# Designing a nanobody against a RelE/StbE family toxin

A short strand with an exposed backbone edge lies beside a helix bearing both oily and polar side chains. This is the surface our nanobody covers on its target, a RelE/StbE family addiction module toxin from Enterococcus asini.

The target sequence: MATIATSYTPFIATFFTKPTEETKLLDFIQTKLPIYVAQRSPKIKPVAGSQHLYELKVHIGADFYRLAYRYESNQIQALYLTKTLRKVHFDREVLRFLRSSS

The starting nanobody: QVQLVESGGGLVQAGGSLKVSCAASGRTFRHLTLAWFRQAPGKEREFVSGINSNGNTYYADSVKGRFTISRDNTKNTVSLQMDSLKPEDTAVYYCAASNTFNRISVRPEDYDYWGQGTQVTVSS

The predicted pose of the binder on its target:
Amino acid sequence: MATIATSYTPFIATFFTKPTEETKLLDFIQTKLPIYVAQRSPKIKPVAGSQHLYELKVHIGADFYRLAYRYESNQIQALYLTKTLRKVHFDREVLRFLRSSS
Amino acid sequence: QVQLVESGGGLVQAGGSLKVSCAASGRTFRHLTLAWFRQAPGKEREFVSGINSNGNTYYADSVKGRFTISRDNTKNTVSLQMDSLKPEDTAVYYCAASNTFNRISVRPEDYDYWGQGTQVTVSS
């Protein structure tokens, strides 16, 4: 079985300043996210107005976040994380972030 | 933010052994894929060995069986033990890292962070 190649951006790597939250986030992306993607988990939603962008809610420490990632050509790249949980606001926020980062 | 600093280079006779090490700064070390590249004068930088976040390793054919890559996530170091050294192993050895958990790429452009290099010279 081919393992889904999984990576993360510098934004993701530096999002948390506390080591425990940083480790939990990266562990989730490394071990859990590929499983959810491979199983087509109902927790995953597309980012509206995009191609190959998806998101799901994640619990880190005491808080919930939405994590955006790109899934294309059997590769996952975690791109963005935010406390913005309302879907319409989140989708717009992600697209704005990616435009300003490109 | 990851900074990489190599050490342990030097002069060794053919058939000898040498260990180069790379110290990494930052908290994300255990979530990086790490690699060693080398560059001889007049040649392109070439892949030597890599080790992913899960501890899986990969070696260039030219060093397989002679070189051993290892990582120590408590000390934030990656090391390359080089045995049975040959004059053609003479090069500057570079430590590299990527924000990738599992894929070990042989392409230098797939790595996000680089050290300054350490010289290894193998005399005949």
């Amino acid at each position: 079985m081919a393992t889904i190649a999984t990576s993360y951006t510098p934004f993701i790597a530096t999002f948390f300043t506390k080591p425990t939250e940083e480790t939990k986030l990266l562990d989730f992306i490394q071990t859990k996210l590929p499983i959810y993607v491979a199983q087509r988990s109902p927790k995953i939603k597309p980012v509206a107005g995009s191609q190959h962008l998806y998101e799901l809610k994640v619990h880190i420490g005491a808080d919930f976040y939405r994590l955006a990632y790109r899934y294309e050509s059997n590769q996952i790249q975690a791109l963005y994380l935010t406390k913005t949980l309302r879907k319409v606001h989140f989708d717009r926020e992600v697209l704005r972030f990616l435009r300003s980062s490109s | 933010q990851v900074q990489l600093v190599e050490s342990g280079g030097g002069l060794v006779q053919a058939g000898g052994s040498l260990k180069v090490s790379c110290a990494a700064s930052g908290r994300t070390f255990r979530h990086l894929t790490l690699a060693w590249f080398r560059q001889a004068p007049g040649k392109e930088r070439e892949f030597v060995s890599g080790i992913n976040s899960n501890g899986n390793t990969y070696y260039a054919d030219s060093v397989k069986g002679r070189f051993t890559i290892s990582r120590d996530n408590t000390k934030n170091t990656v090391s390359l033990q080089m045995d049975s050294l040959k004059p053609e192993d003479t090069a500057v050895y570079y430590c590299a890292a990527s924000n990738t958990f599992n894929r070990i790429s042989v392409r230098p452009e797939d790595y996000d962070y680089w050290g300054q290099g350490t010289q290894v010279t193998v005399s005949s």

All three binding loops take part. CDR3 runs along the target strand from Thr6 to Tyr8, CDR1 lies over the target's helical surface from Pro19 to Asp27, and CDR2 reaches target Gln30. Numbering is sequential along each chain and follows no antibody scheme.

Structures and outcomes here are computed rather than measured, with each change judged by how a structure predictor scores the interface. Every candidate is made by changing the parent, meaning the best nanobody so far, and is compared with it.

1. What happens when Phe101 in CDR3 changes to Ile? The candidate ranks far worse than the parent. Phe101 makes a backbone hydrogen bond with target Thr6 and nestles against target Thr6, Tyr8, Ile29 and Gln30, bridging strand and helix. With Ile, the nanobody has no reliable predicted placement. Ile is also hydrophobic, but its short, branched side chain probably cannot fill the space of a flat ring.

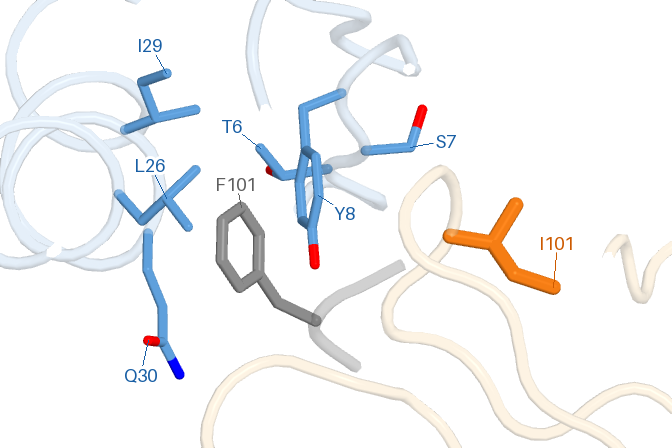
Phe101 to Ile on the parent's pose, with the old side chain gray, the new one orange, and target residues including Thr6, Tyr8 and Ile29 blue. Each close-up shows one of several predicted models, with close polar atoms joined by dashes; the text follows the consensus of the predictions, so the two can differ.

2. How does CDR3 respond to Thr100 to Ser together with Phe101 to Ser? This pair is far inferior by the score. In the parent, Thr100 only grazes the target strand, while Phe101 lies between strand and helix. The new complex is too uncertain to read. Loss of the ring is the natural suspect, though the two changes are not separated here.

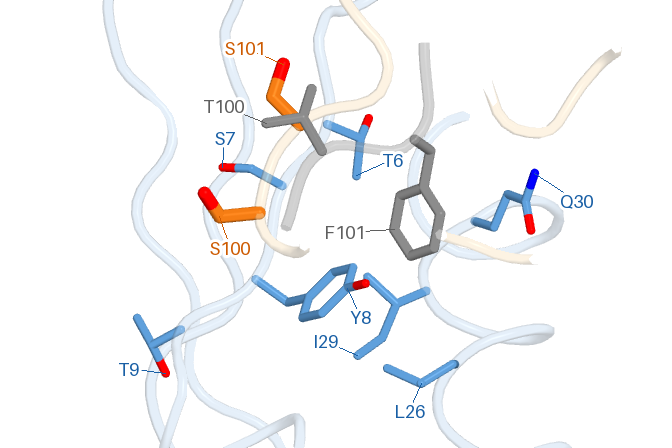
Thr100 to Ser and Phe101 to Ser on the parent's pose, near target Thr6, Ser7, Tyr8 and Ile29.

3. What does Ser53 to Asn do in CDR2? It gives a much poorer predicted binder. Ser53 hydrogen bonds to Gln30 on the target helix, and the candidate has no dependable docking position. Asn can form hydrogen bonds too, so polarity alone seems insufficient, and its larger amide may not fit where a small hydroxyl does.

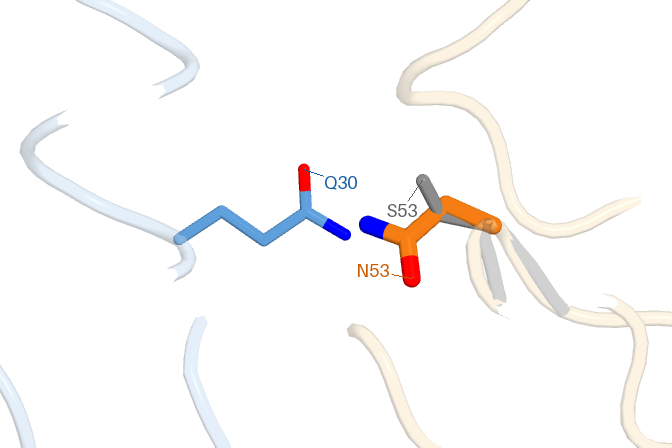
Ser53 to Asn on the parent's pose, beside target Gln30.

4. How does Phe101 to Met fare? It ranks far below the parent. The ring's contacts with target Tyr8 and Ile29 give way to an interface that cannot be modelled with confidence. Met is long, oily and flexible, so the result suggests that this site needs a broad, rigid shape as well as hydrophobicity.

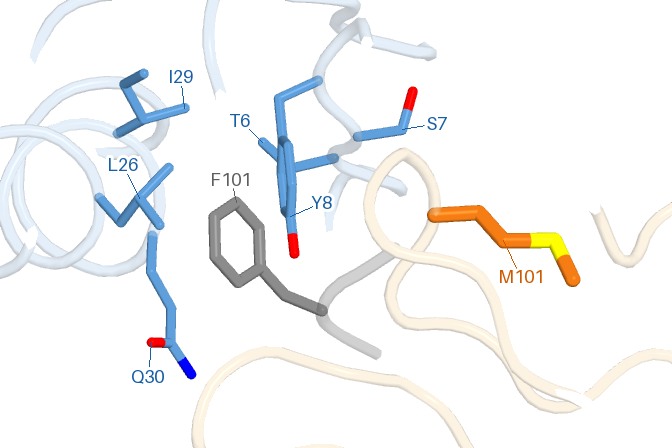
Phe101 to Met on the parent's pose, among target Thr6, Tyr8, Ile29 and Gln30.

5. What about the next CDR3 position, with Asn102 to Leu? By the score, the candidate is far inferior. Asn102 hydrogen bonds to the target backbone at Ile4 and Thr6, where a loop leads into the strand. Leu is similar in size, but its side chain cannot make such bonds, which may explain why no convincing complex emerges.

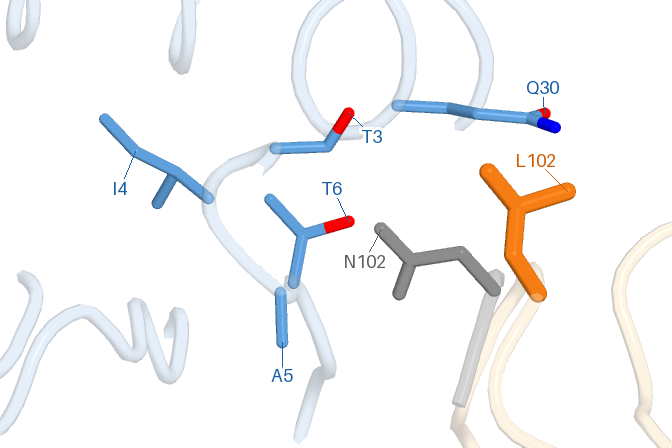
Asn102 to Leu, with target Thr3, Ile4, Ala5, Thr6 and Gln30.

6. Where does Asn99 to Leu combined with Phe101 to Thr rank? Far worse than the parent. The original residues pair their backbones with the target strand, Asn99 at target Tyr8 and Phe101 at target Thr6. Such bonds can in principle survive a side chain swap, but this candidate's placement is unresolved. Removing the ring could be explanation enough, so we learn little about Leu99.

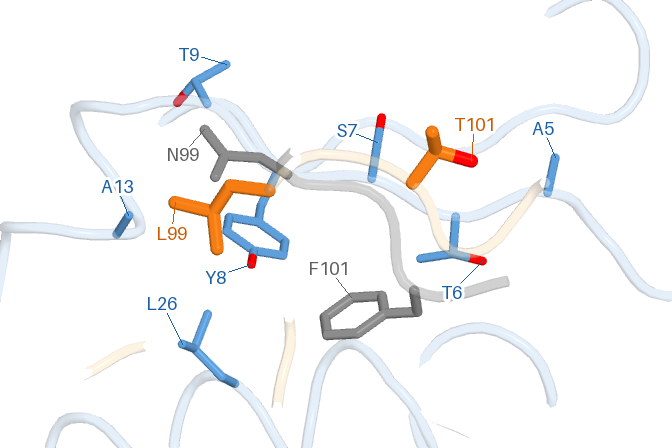
Asn99 to Leu and Phe101 to Thr on the parent's pose, near target Thr6, Tyr8 and Ala13.

7. What comes of His31 to Asp in CDR1 with Arg103 to Ile in CDR3? The result is a much poorer predicted binder. His31 touches target Tyr8, Thr23 and Leu26 and hydrogen bonds to target Asp27, while Arg103 rests against target Ala5. No trustworthy contacts are available for the replacements. Asp31 would put one negative charge near another, a plausible penalty, but either change could be responsible.

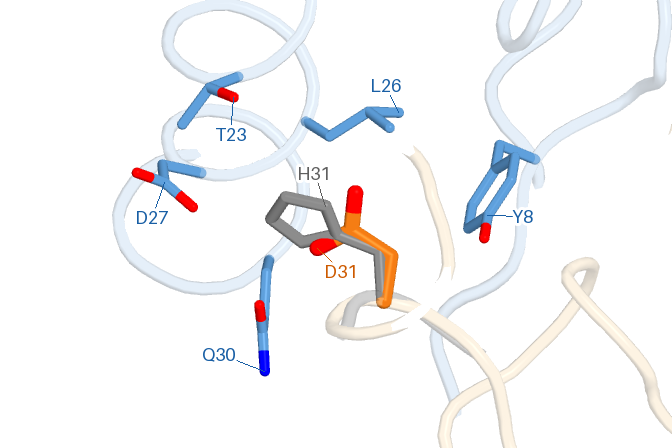
His31 to Asp on the parent's pose, facing target Tyr8, Thr23, Leu26 and Asp27.

8. How does His31 to Phe compare? It ranks better and becomes the parent. Phe31 keeps the backbone hydrogen bond to target Tyr8 and the contacts with target Tyr8, Thr23 and Leu26. It gives up the hydrogen bond to target Asp27 and leans against that residue instead. Elsewhere, binder Asn102 gains contact with target Ala5. A larger, oilier ring apparently suits this patch well enough to outweigh the lost bond.

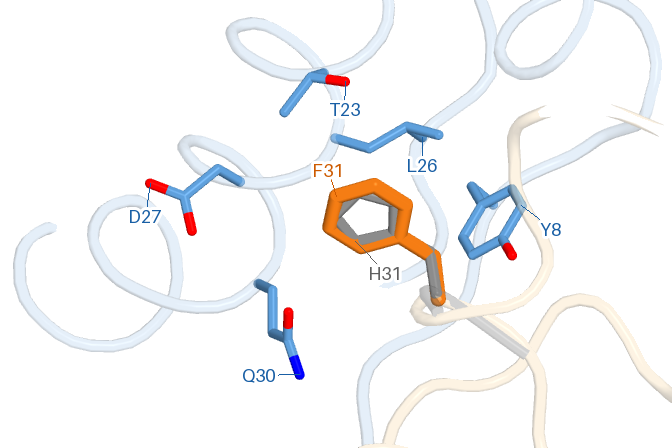
His31 to Phe, with target Tyr8, Thr23, Leu26, Asp27 and Gln30.

9. What is the effect of Arg27 to Asn in CDR1? The candidate is far inferior by the score. In this parent, Arg27 forms a salt bridge with target Glu22, lies against target Pro19 and hydrogen bonds to the backbone of target Thr17. Short, polar Asn may be a poor match for that surface, but without a credible model of the complex we cannot tell which lost contact, if any, matters.

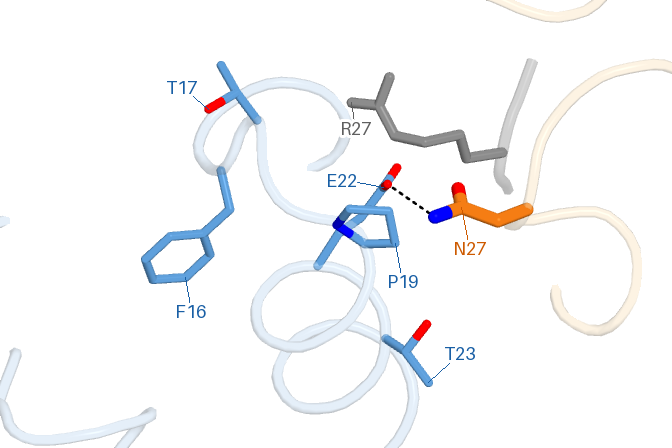
Arg27 to Asn, near target Thr17, Pro19 and Glu22.

10. And if Ser53 changes to Leu? The nanobody becomes a much poorer predicted binder. Leu has no hydroxyl to offer target Gln30, the hydrogen bond partner of Ser53, and the prediction settles on no clear arrangement. Added bulk and lost polarity may both contribute.

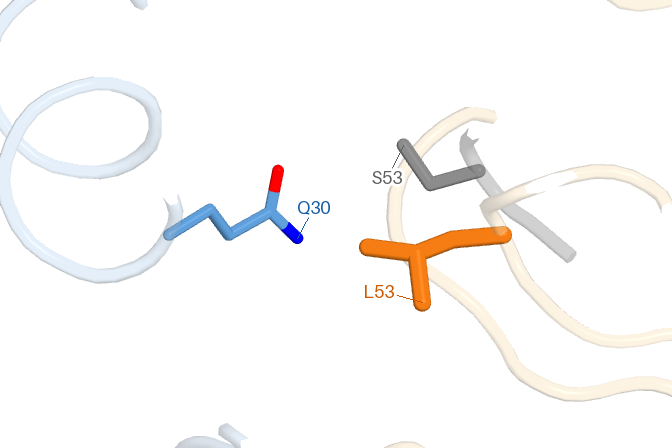
Ser53 to Leu, beside target Gln30.

11. What do Phe31 to Leu and Ser53 to Ile do together? They rank far worse than the parent. One removes the ring lying against target Tyr8 and Leu26, and the other removes the hydroxyl beside target Gln30. The resulting binding geometry is uncertain, and either loss could account for the drop.

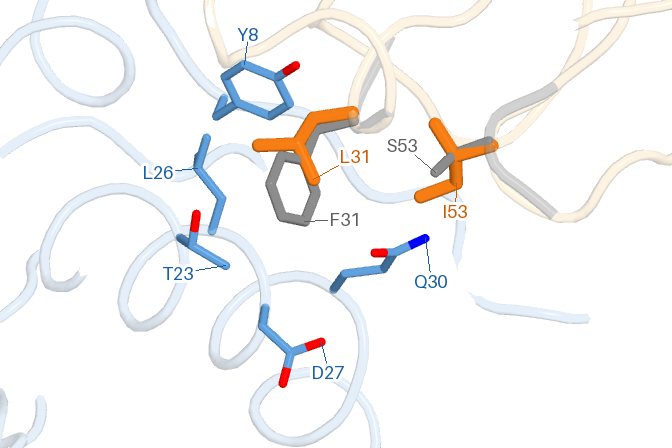
Phe31 to Leu and Ser53 to Ile on the parent's pose, near target Tyr8, Leu26 and Gln30.

12. How does the parent respond to Phe101 to Leu? The candidate is far inferior by the score. Phe101 still spans target Thr6, Tyr8, Ile29 and Gln30, whereas the Leu version cannot be placed reliably. Ile, Met and Leu have now each fallen short as single changes, which points to a need for the aromatic ring's size and shape.

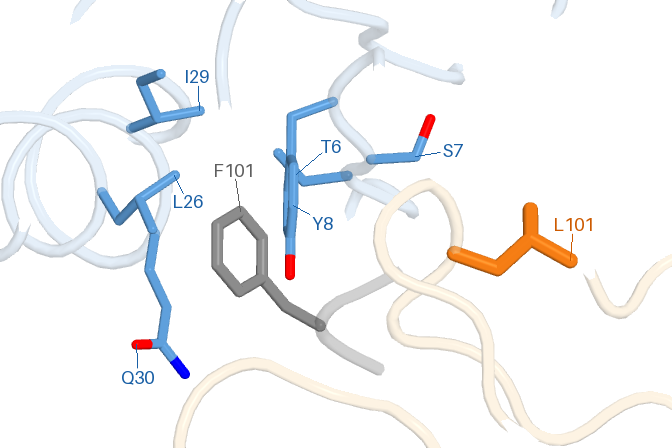
Phe101 to Leu on the parent's pose, among target Thr6, Tyr8, Ile29 and Gln30.

13. What follows from Arg27 to Lys with Asn102 to Tyr? This combination ranks far worse. Lys retains the positive charge that Arg27 presents to target Glu22, while Tyr puts a bulky ring where Asn102 bonds to the target backbone. The new contacts cannot be read with any assurance. The earlier Leu102 result casts suspicion on Tyr, without clearing Lys.

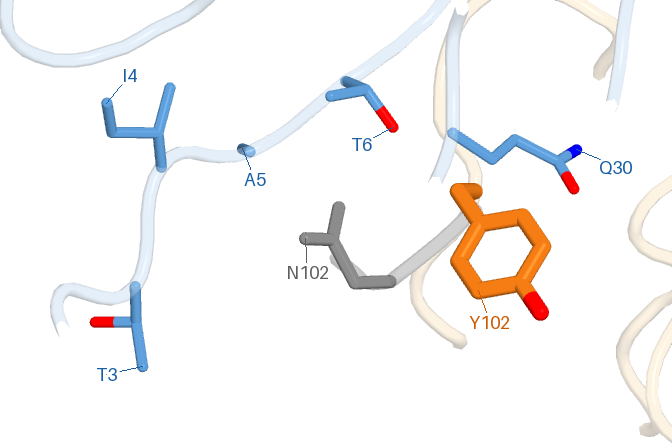
Asn102 to Tyr, with target Thr3, Ile4, Ala5, Thr6 and Gln30.

14. Where does Ser53 to Thr land? It is superior by the score and is carried forward. Thr53 keeps the hydrogen bond to target Gln30. Meanwhile, binder Asn54 loses its bond to that same residue, and binder Asn102 loses its bond to the backbone of target Ile4, so the contacts do not explain the gain. Still, a small side chain with a hydroxyl is what separates Ser and Thr from Asn, Leu and Ile.

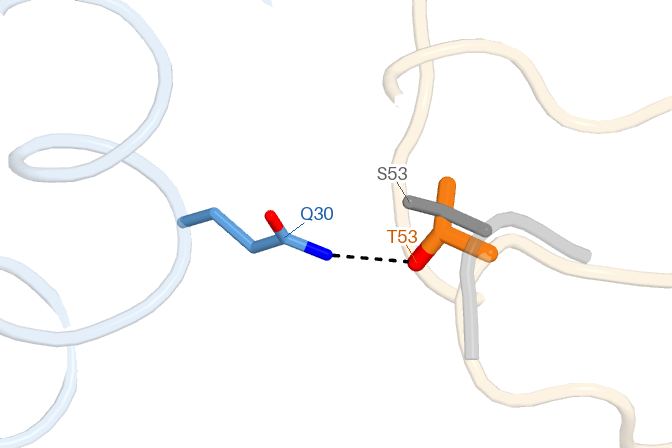
Ser53 to Thr, beside target Gln30.

15. How do Asn54 to Ser in CDR2 and Asn99 to His in CDR3 fare? They give a better predicted binder, and both enter the parent. Asn54 only brushes target Gln30, and Ser54 has no consistent target contact. His99 preserves the backbone pairing and packing with target Tyr8 and also reaches target Pro10 and Ala13, although binder Phe31 loses touch with target Thr23. The wider reach of His is a plausible reason for the gain, but neither change is tested alone.

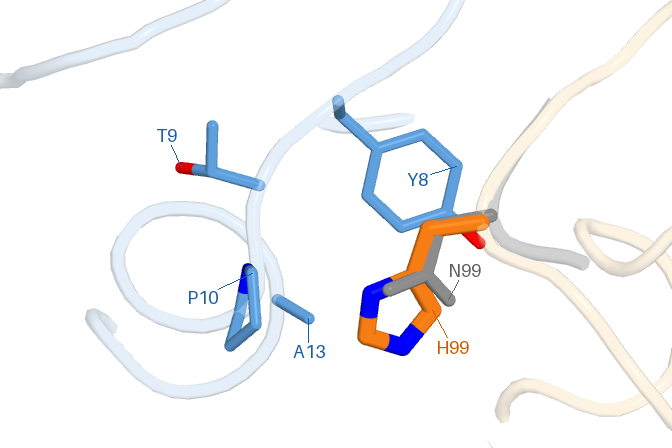
Asn99 to His, with target Tyr8, Thr9, Pro10 and Ala13.

16. What happens with Phe31 to Arg and His99 to Ser? The candidate ranks far worse. In the parent, Phe31 lies against target Leu26 and Asp27, and His99 covers target Tyr8, Pro10 and Ala13. Arg might in principle pair with target Asp27, but no dependable structure supports that idea. Removing both rings probably costs packing, with each one's share unknown.

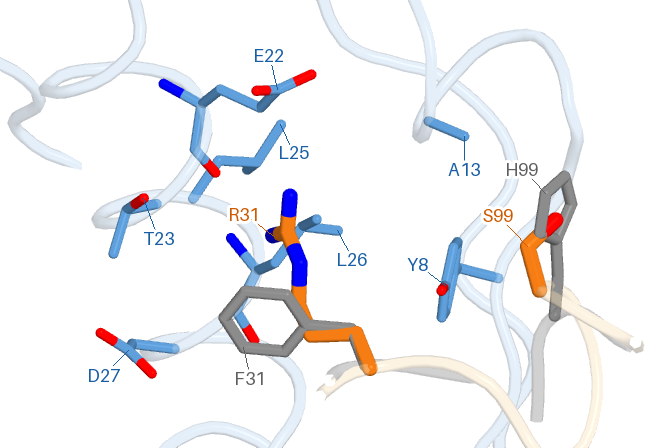
Phe31 to Arg and His99 to Ser on the parent's pose, near target Tyr8, Ala13, Leu26 and Asp27.

17. What about Arg27 to Pro together with Thr100 to Ser? The pair is superior by the score, and both changes are kept. Pro27 retains contact with target Pro19 but gives up the salt bridge to target Glu22 and the bond to the backbone of target Thr17. Thr100 rests on target Ser7, whereas Ser100 only skims the strand. Binder Phe31 regains contact with target Thr23. Pro may stiffen CDR1 in a useful shape, though the credit cannot be assigned to either change. The salt bridge is evidently dispensable in this setting.

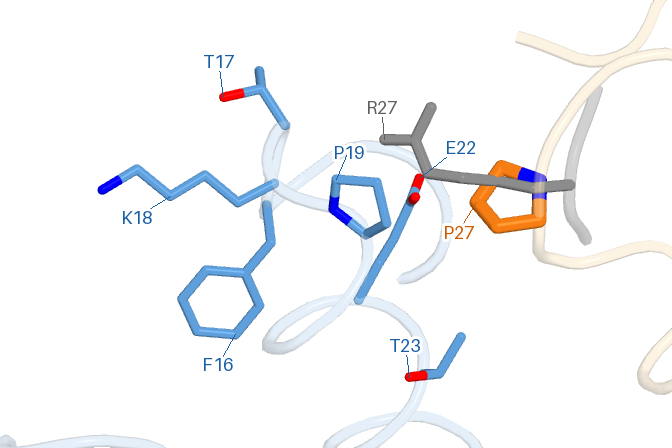
Arg27 to Pro, near target Thr17, Pro19 and Glu22.

The best design overall is candidate 17: QVQLVESGGGLVQAGGSLKVSCAASGPTFRFLTLAWFRQAPGKEREFVSGINTSGNTYYADSVKGRFTISRDNTKNTVSLQMDSLKPEDTAVYYCAASHSFNRISVRPEDYDYWGQGTQVTVSS

It carries Arg27 to Pro, His31 to Phe, Ser53 to Thr, Asn54 to Ser, Asn99 to His and Thr100 to Ser. It ranks far better than the starting nanobody, and its interface is predicted with confidence.

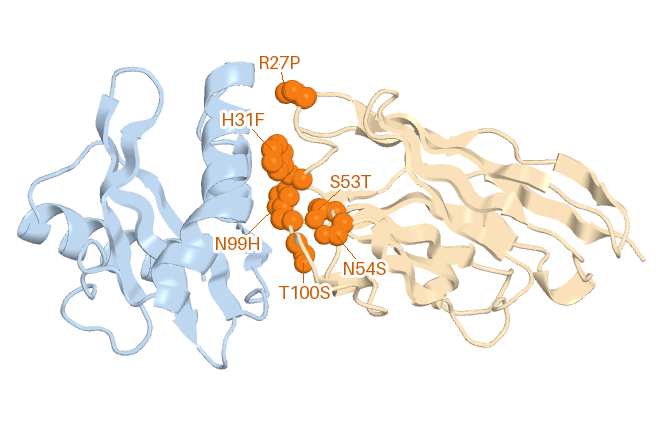
The whole final complex, with the target pale blue, the binder pale orange, and side chains that differ from the start as orange spheres.

What does this target want from a binder? The predictions favor a CDR3 that pairs with the exposed strand, through backbone bonds from binder positions 99 and 101 to target Tyr8 and Thr6. The clearest preference is for Phe101, whose ring bridges strand and helix. Asn102 supplies a compact polar group for the target backbone, and His99, favored as part of a pair, extends the interface to target Pro10 and Ala13.

Along the helix, the predictions favor a hydrophobic ring at binder position 31, against target Leu26 and its neighbors, and a small hydroxyl side chain at position 53, preferably Thr, for target Gln30. Binder Pro27 meets target Pro19. Binder Thr28 contacts target Glu22 and Leu26, and binder Arg103 hydrogen bonds to target Gln75, though no candidate isolates what those two positions need.

The changes to avoid, by these predictions, are Ile, Leu or Met at binder position 101, Asn or Leu at 53, Leu at 102 and Asn at 27. Charged residues at 31 and Tyr at 102 also look unpromising, but that evidence comes only from paired changes.